# Mutating a nanobody against a DUF1311 protein

The starting design is a 120-residue nanobody that sits against the helices of its target, a DUF1311 domain-containing protein from Alphaproteobacteria.

Target sequence: MFATLVGLVGLAPAAWADDCANASDQATMNECADKSLKASDTELNTLYKQIEARLKDDQDTTKLLIAAQKAWIAFRDAECDFSAAGVTGGTAYPMIVLLCRDNLTQNRVKDFKGYLSCQEGDLSCPLPPVN

Starting design: EVQLVESGGGLVQAGGSLRLSCAASGFTVSLNDMYWYRQAPGKEREWVAAIDIDGEINYADSVKGRFTISRDNSKNTVYLQMNSLKPEDTAVYYCNVYAFVGVTSLEDYWGQGTQVTVSS

Co-folded model of the target and the binder:
Amino acid sequence: MFATLVGLVGLAPAAWADDCANASDQATMNECADKSLKASDTELNTLYKQIEARLKDDQDTTKLLIAAQKAWIAFRDAECDFSAAGVTGGTAYPMIVLLCRDNLTQNRVKDFKGYLSCQEGDLSCPLPPVN
Amino acid sequence: EVQLVESGGGLVQAGGSLRLSCAASGFTVSLNDMYWYRQAPGKEREWVAAIDIDGEINYADSVKGRFTISRDNSKNTVYLQMNSLKPEDTAVYYCNVYAFVGVTSLEDYWGQGTQVTVSS
Repeated sequence: MFATLVGLVGLAPAAWADDCANASDQATMNECADKSLKASDTELNTLYKQIEARLKDDQDTTKLLIAAQKAWIAFRDAECDFSAAGVTGGTAYPMIVLLCRDNLTQNRVKDFKGYLSCQEGDLSCPLPPVN
Repeated sequence: EVQLVESGGGLVQAGGSLRLSCAASGFTVSLNDMYWYRQAPGKEREWVAAIDIDGEINYADSVKGRFTISRDNSKNTVYLQMNSLKPEDTAVYYCNVYAFVGVTSLEDYWGQGTQVTVSS
């Protein structure tokens, strides 16, 4: 939900993030959505590599991770095509798709962080302890 | 980076045999679905054989009983053993994988291909 970002002038760090806090034209908003998605994509890649490393001796669980990630990519793309259907061909379309993908990617990041931080004895933890 | 390098093609008489190799780098063969395709001159590329992540094997009807796909995980290599070759098997043979580009997208990767020519 972007309502908390509307009108939040100067609350972002002094870096380039301030341009996005005050964006009012469609081209700038599209660029800001793209930057946010690129950041969450990068974080997801980093976390995936950590999970993969924890599973280096468990090929069966690694295969389950791969299958889940392939399914997640397919879901993300289909869902965001569906949710953006009403604005196809409009100038806001790129922003709407990018925001949708970014939200789903941030949720996946949260899931991966959970897997990496689950404690020994947690029945829902697919990862072995840190070596 | 993902790379696939085919080898083992050549000229062979009808009824003969060849073994193709696909050496892979940048990904783990046993963790991906691996495919062989072929393309004869003037024809579209067609699927030949597959070995999936679970080790399930499938063949196109035109090659069943004559071709065998396998993999050697210690060499990160996929093979296509081709027996009872026919002139209609003449084609460039390609190895293919559908693999991650990062973990947020998937793409097809292809080798350069290896020529198989079956003389009558």

Residues are numbered sequentially along each chain, without an antibody numbering scheme. The binder's CDR1 loop rests L31 on target Q59, T62, K63 and I66, while CDR2 meets target K63 through I53. CDR3 lays F100 and L106 over target K70 and I73, sets V103 beside target Y48, and reaches target D41 and R76 with T104.

All structures and outcomes here are predictions, with no measurements behind them. Each candidate mutates the best binder so far, called the parent, and is compared with it.

## 1. V103S

Is the V103S candidate at least as good as the parent?

Result: No, it is predicted to fall short. In CDR3, valine packs against target L44, N45, Y48 and Q69. Serine keeps the backbone hydrogen bonds to target N45 and Q69 and adds a side-chain bond to N45, but leaves target L44 to binder T104. The new bond apparently cannot repay the lost nonpolar packing.

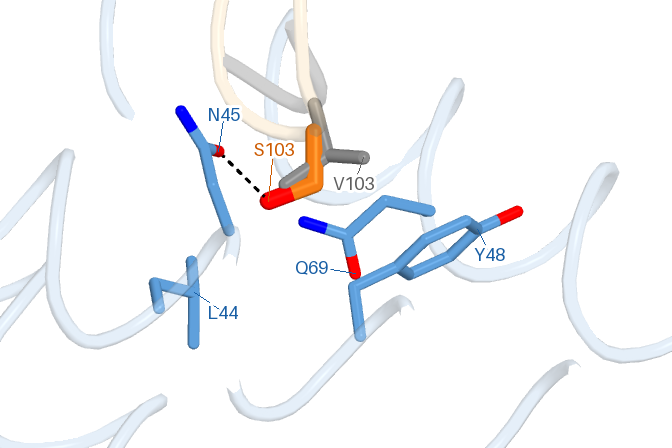
V103S beside target L44, N45, Y48 and Q69, with the old side chain gray, the new one orange and target residues blue. Only one of the repeated predictions is pictured each time, with dashes for its possible hydrogen bonds; the text goes by what most predictions agree on, which may be fewer bonds.

## 2. I53D

Is binding stronger or weaker with I53D?

Result: Weaker, by prediction. Aspartate keeps this CDR2 position's packing and backbone hydrogen bond with target K63, and binder Y98 gains a backbone hydrogen bond to target K70. No salt bridge appears, so the acid may pay for shedding water without much return.

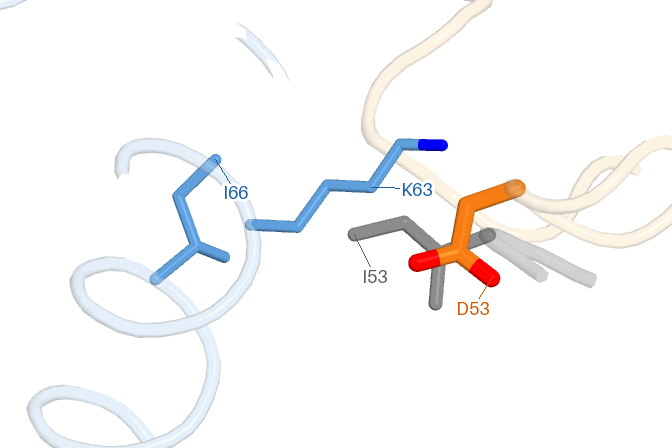
I53D with target K63 and I66.

## 3. F100Y

Does F100Y loosen the binder's hold?

Result: Yes, the predicted hold is greatly reduced. The CDR3 phenylalanine lies among target I66, Q69, K70 and I73, whereas the tyrosine candidate cannot be placed reliably. Only a hydroxyl is added, which suggests a site too snug or too nonpolar for it.

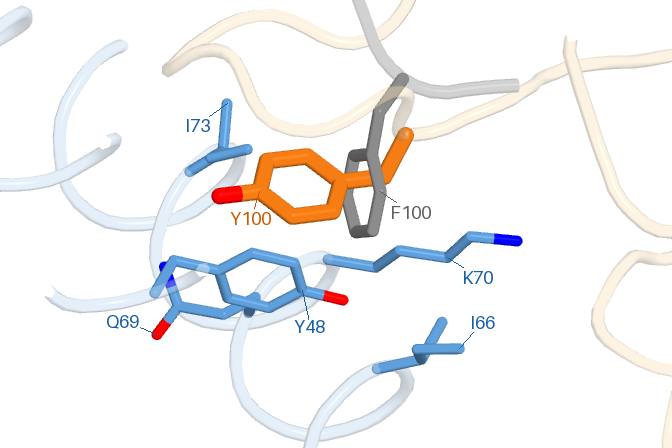
F100Y among target Y48, I66, Q69, K70 and I73.

## 4. S30G

Does S30G favor or disfavor binding?

Result: Neither; predicted binding is about the same, and the parent stays. This CDR1 serine only grazes target Q59 and K63. Glycine makes no lasting contact, and binder L31 loses its packing against target T62, seemingly at little cost.

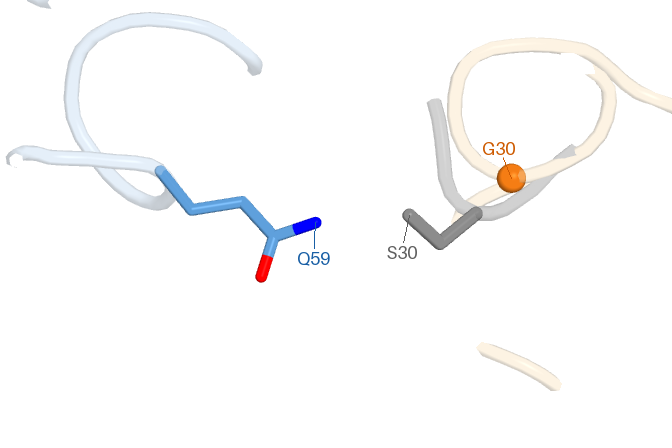
S30G near target Q59.

## 5. V103I

What does V103I do to affinity?

Result: It leaves predicted affinity about level, so valine stays. Isoleucine covers the same target residues and keeps the backbone hydrogen bond to target Q69, though not to N45. Branched, nonpolar side chains appear to suit this spot, with no gain from an extra carbon.

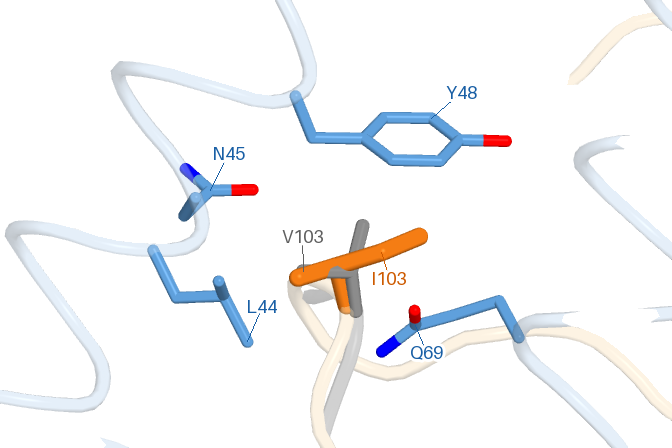
V103I against target L44, N45, Y48 and Q69.

## 6. F100Y and L106Y

Does a candidate with F100Y and L106Y measure up to the parent?

Result: No, it is predicted to fall far short. Both original CDR3 side chains lean on target K70 and I73, and with the tyrosines no dependable binding arrangement emerges. F100Y alone already does great harm, so the effect of L106Y is unknown.

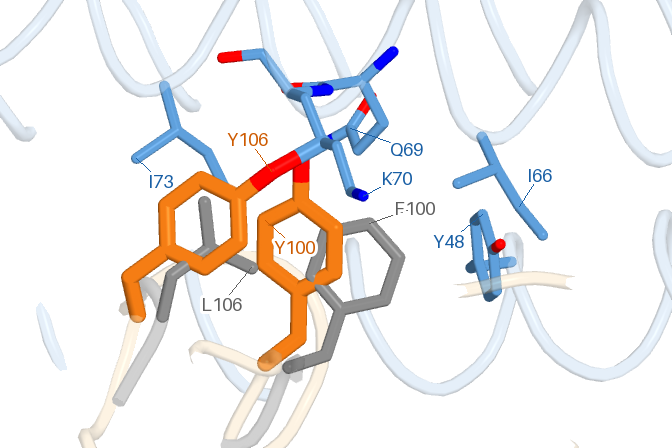
F100Y and L106Y with target Y48, I66, Q69, K70 and I73.

## 7. L106H

Which word fits binding with L106H, stronger or weaker?

Result: Much weaker, as modelled. Leucine's packing against target K70 and I73 gives way to an uncertain placement of the binder. A polar ring is probably a poor partner for an isoleucine and the hydrocarbon stem of a lysine.

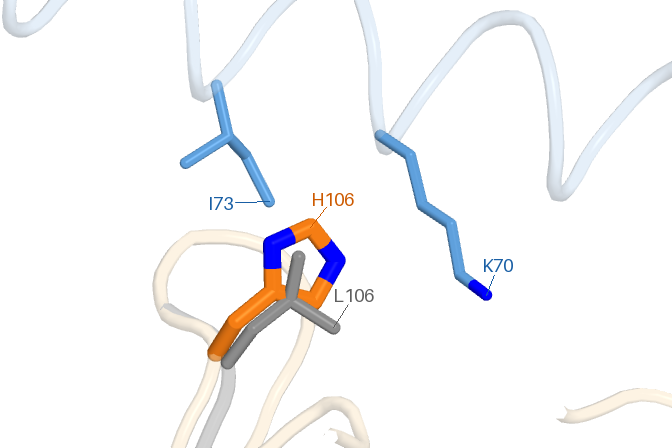
L106H beside target K70 and I73.

## 8. T104I

Does T104I reduce how well the binder holds on?

Result: Yes, the computed hold drops sharply. In CDR3, threonine rests against target D41 and makes a backbone hydrogen bond to target R76. The isoleucine candidate finds no convincing fit, perhaps because it puts extra hydrocarbon beside charged groups that a hydroxyl suits better.

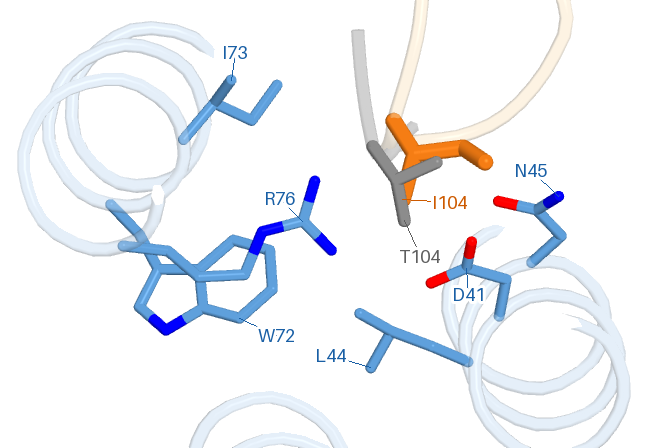
T104I with nearby target residues, including D41, W72 and R76.

## 9. L31P and L106R

Do L31P and L106R together favor or disfavor binding?

Result: They strongly disfavor predicted binding. Binder L31 normally covers target Q59, T62, K63 and I66, and L106 covers target K70 and I73; this candidate has no trustworthy placement. Proline may distort CDR1 and arginine may repel target K70, but their effects cannot be separated.

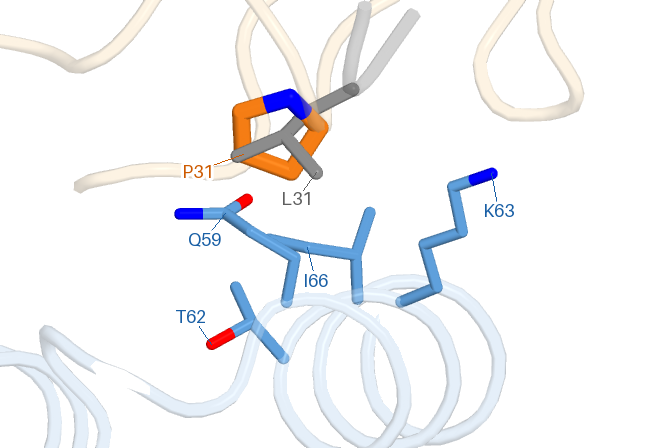
L31P with target Q59, T62, K63 and I66.

## 10. I53Q and F100T

What happens to affinity with I53Q and F100T?

Result: Predicted affinity falls steeply. The parent uses I53 against target K63 and F100 against the patch around target I66 and I73, but the candidate's contacts are too uncertain to read. Losing the aromatic ring is a plausible cause, although neither mutation is tested alone.

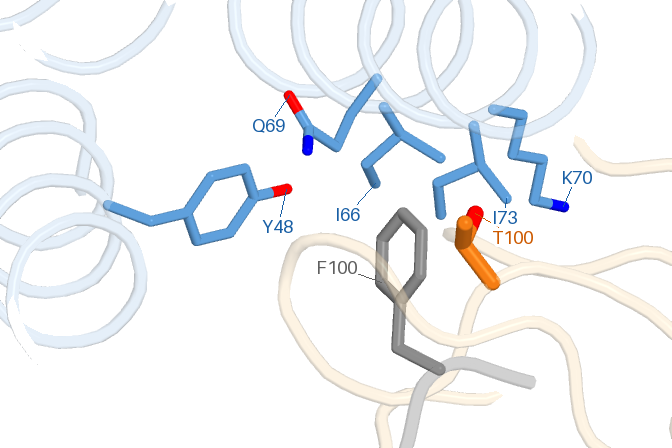
F100T, laid onto the parent's pose, with target Y48, I66, Q69, K70 and I73.

## 11. I53K and T104W

Can a candidate carrying I53K and T104W match the parent?

Result: No, its predicted binding is far poorer, and its position on the target is unresolved. Lysine brings a like charge toward target K63, where isoleucine packed, and tryptophan may crowd threonine's place by target D41 and R76. Either or both could be responsible.

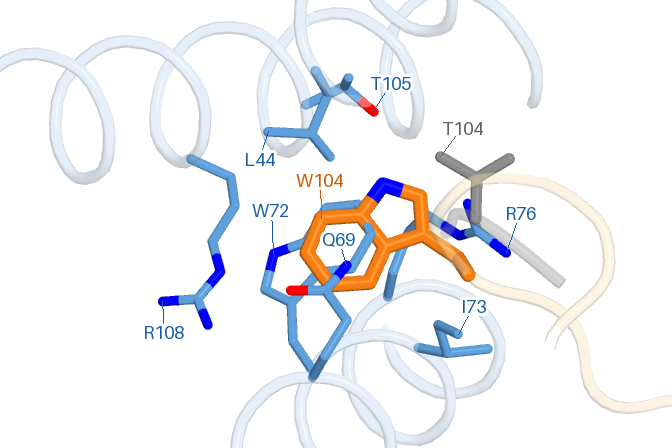
T104W, laid onto the parent's pose, with target residues including L44, W72, I73 and R76.

## 12. I53F

Does I53F make binding stronger or weaker?

Result: Weaker, according to the prediction. Isoleucine packs against target K63, while the phenylalanine candidate settles into no reliable arrangement. The ring may be too bulky here, though there are no new contacts to confirm that.

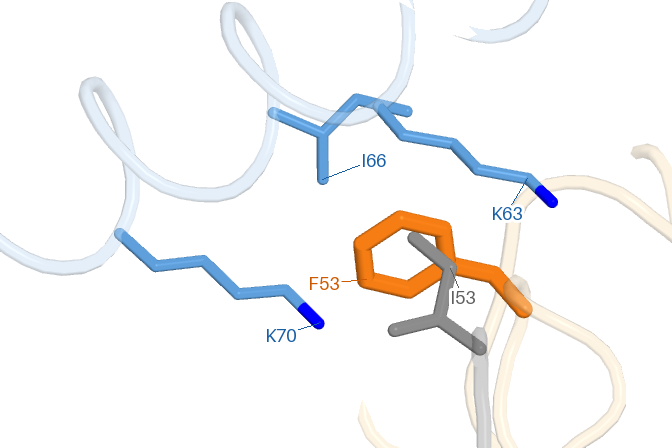
I53F near target K63, I66 and K70.

## 13. G102S

Does G102S weaken the hold on the target?

Result: No, the predicted hold becomes firmer, and this candidate becomes the parent. Glycine and serine at this CDR3 position both merely brush target N45, so the contacts do not explain the gain. Serine may help by making the loop less flexible.

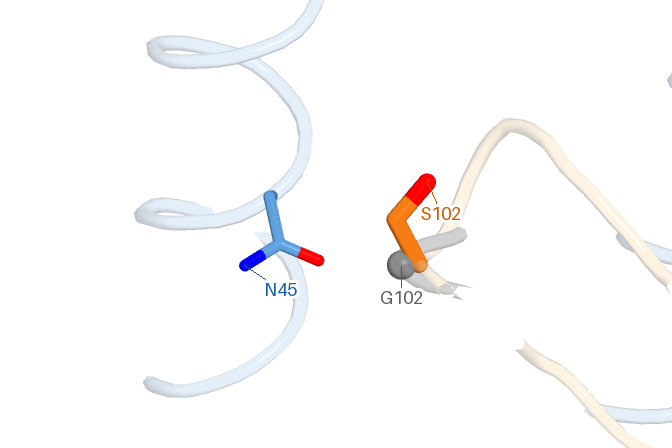
G102S beside target N45.

## 14. N32E and V101E

Is binding favored or disfavored by N32E with V101E?

Result: It is favored in the prediction, and both mutations join G102S in the parent. In CDR1, asparagine scarcely reaches target K70, whereas the longer, negatively charged glutamate forms a salt bridge with it. Binder Y98 gains a backbone hydrogen bond to that lysine, and binder L31 picks up packing against target Q59 relative to the previous parent. CDR3 position 101 has no persistent target contact before or after. The salt bridge is the likelier contributor, but this pair alone cannot establish that.

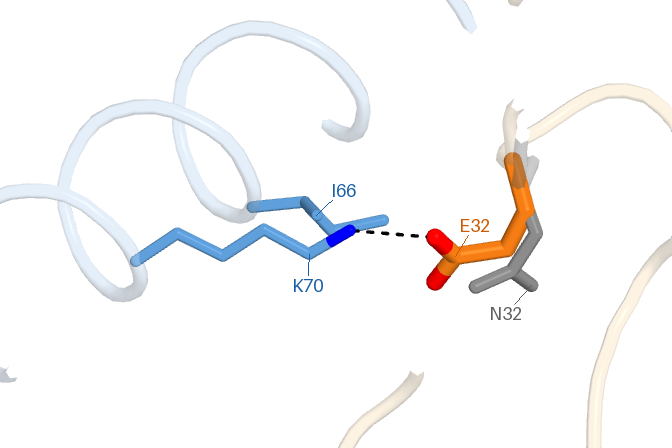
N32E with target I66 and K70.

## 15. I53V

How does I53V affect affinity?

Result: It raises predicted affinity and is carried forward. Valine keeps the packing and backbone hydrogen bond with target K63, so the contacts offer no clear reason. Taken with the aspartate and phenylalanine candidates, the result suggests a preference for a compact nonpolar side chain.

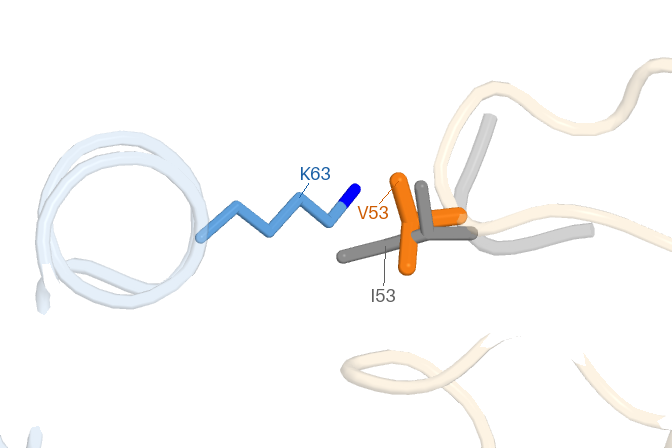
I53V against target K63.

## 16. E32N

Does the E32N candidate clear the bar set by the parent?

Result: No, it is predicted to bind less well, so glutamate stays. Restoring asparagine trades the salt bridge with target K70 for a glancing contact, and binder V53 stops packing against target K63. Because binder E101 remains, this reversal shows that E32 itself contributes.

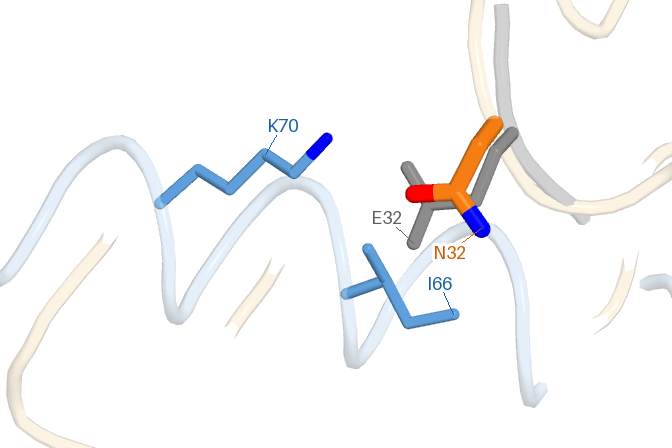
E32N with target I66 and K70.

## 17. L31S and V103F

With L31S and V103F, is binding stronger or weaker?

Result: Far weaker, as computed. Serine only skims target Q59, K63 and I66, where leucine packed. Phenylalanine keeps valine's backbone hydrogen bonds but exchanges packing against target L44 and Q69 for K49, while binder T104 takes up L44. Binder S30 loses a hydrogen bond to target Q59, and binder V53 loses its contacts with target K63. The pair may ease CDR1 and CDR2 away from the target, though neither mutation can be singled out.

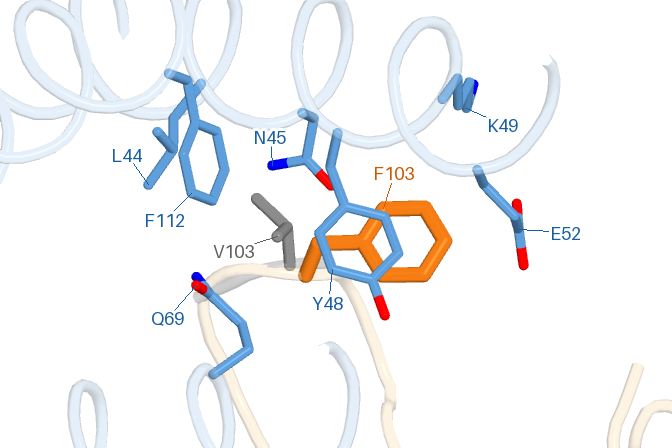
V103F among target residues including L44, N45, Y48, K49 and Q69.

## 18. S105A

Does S105A help or hinder binding?

Result: It does neither to any clear degree in the prediction, and the parent stays. Serine and alanine at this CDR3 position both sit at the fringe of target I73, so the hydroxyl appears to add little.

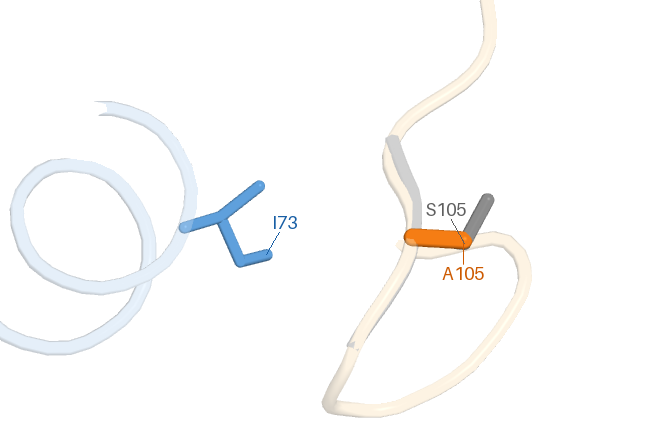
S105A near target I73.

## The final design

The best design is candidate 15, which carries N32E, I53V, V101E and G102S. It is predicted to bind far better than the starting design, and its interface is modelled with confidence.

Final sequence: EVQLVESGGGLVQAGGSLRLSCAASGFTVSLEDMYWYRQAPGKEREWVAAIDVDGEINYADSVKGRFTISRDNSKNTVYLQMNSLKPEDTAVYYCNVYAFESVTSLEDYWGQGTQVTVSS

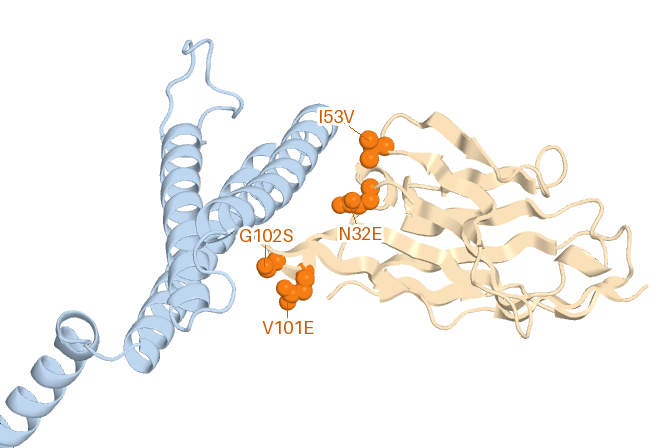
The whole final complex, with the target pale blue, the binder pale orange and the side chains that differ from the start as orange spheres.

## What does this target want from a binder?

The predictions favor closely fitted nonpolar side chains along the helices: binder L31 by target I66, F100 and L106 over target K70 and I73, valine or isoleucine at 103 against target L44 and Y48, and a compact valine at 53 beside target K63.

Around these, they favor a glutamate at binder position 32 to pair with target K70. Threonine suits binder position 104, where in the final design it hydrogen-bonds to target D41, packs against D41 and W72, and keeps its backbone bond to R76. Binder S30 and Y98 add hydrogen bonds to target Q59 and K70, respectively. Serine is preferred to glycine at binder position 102, while the contribution of E101 is unresolved.

The predictions argue against tyrosine at binder position 100, histidine at 106, serine at 103, isoleucine at 104, and aspartate or phenylalanine at 53. They favor preserving the main nonpolar contacts and seeking gains through modest changes beside them.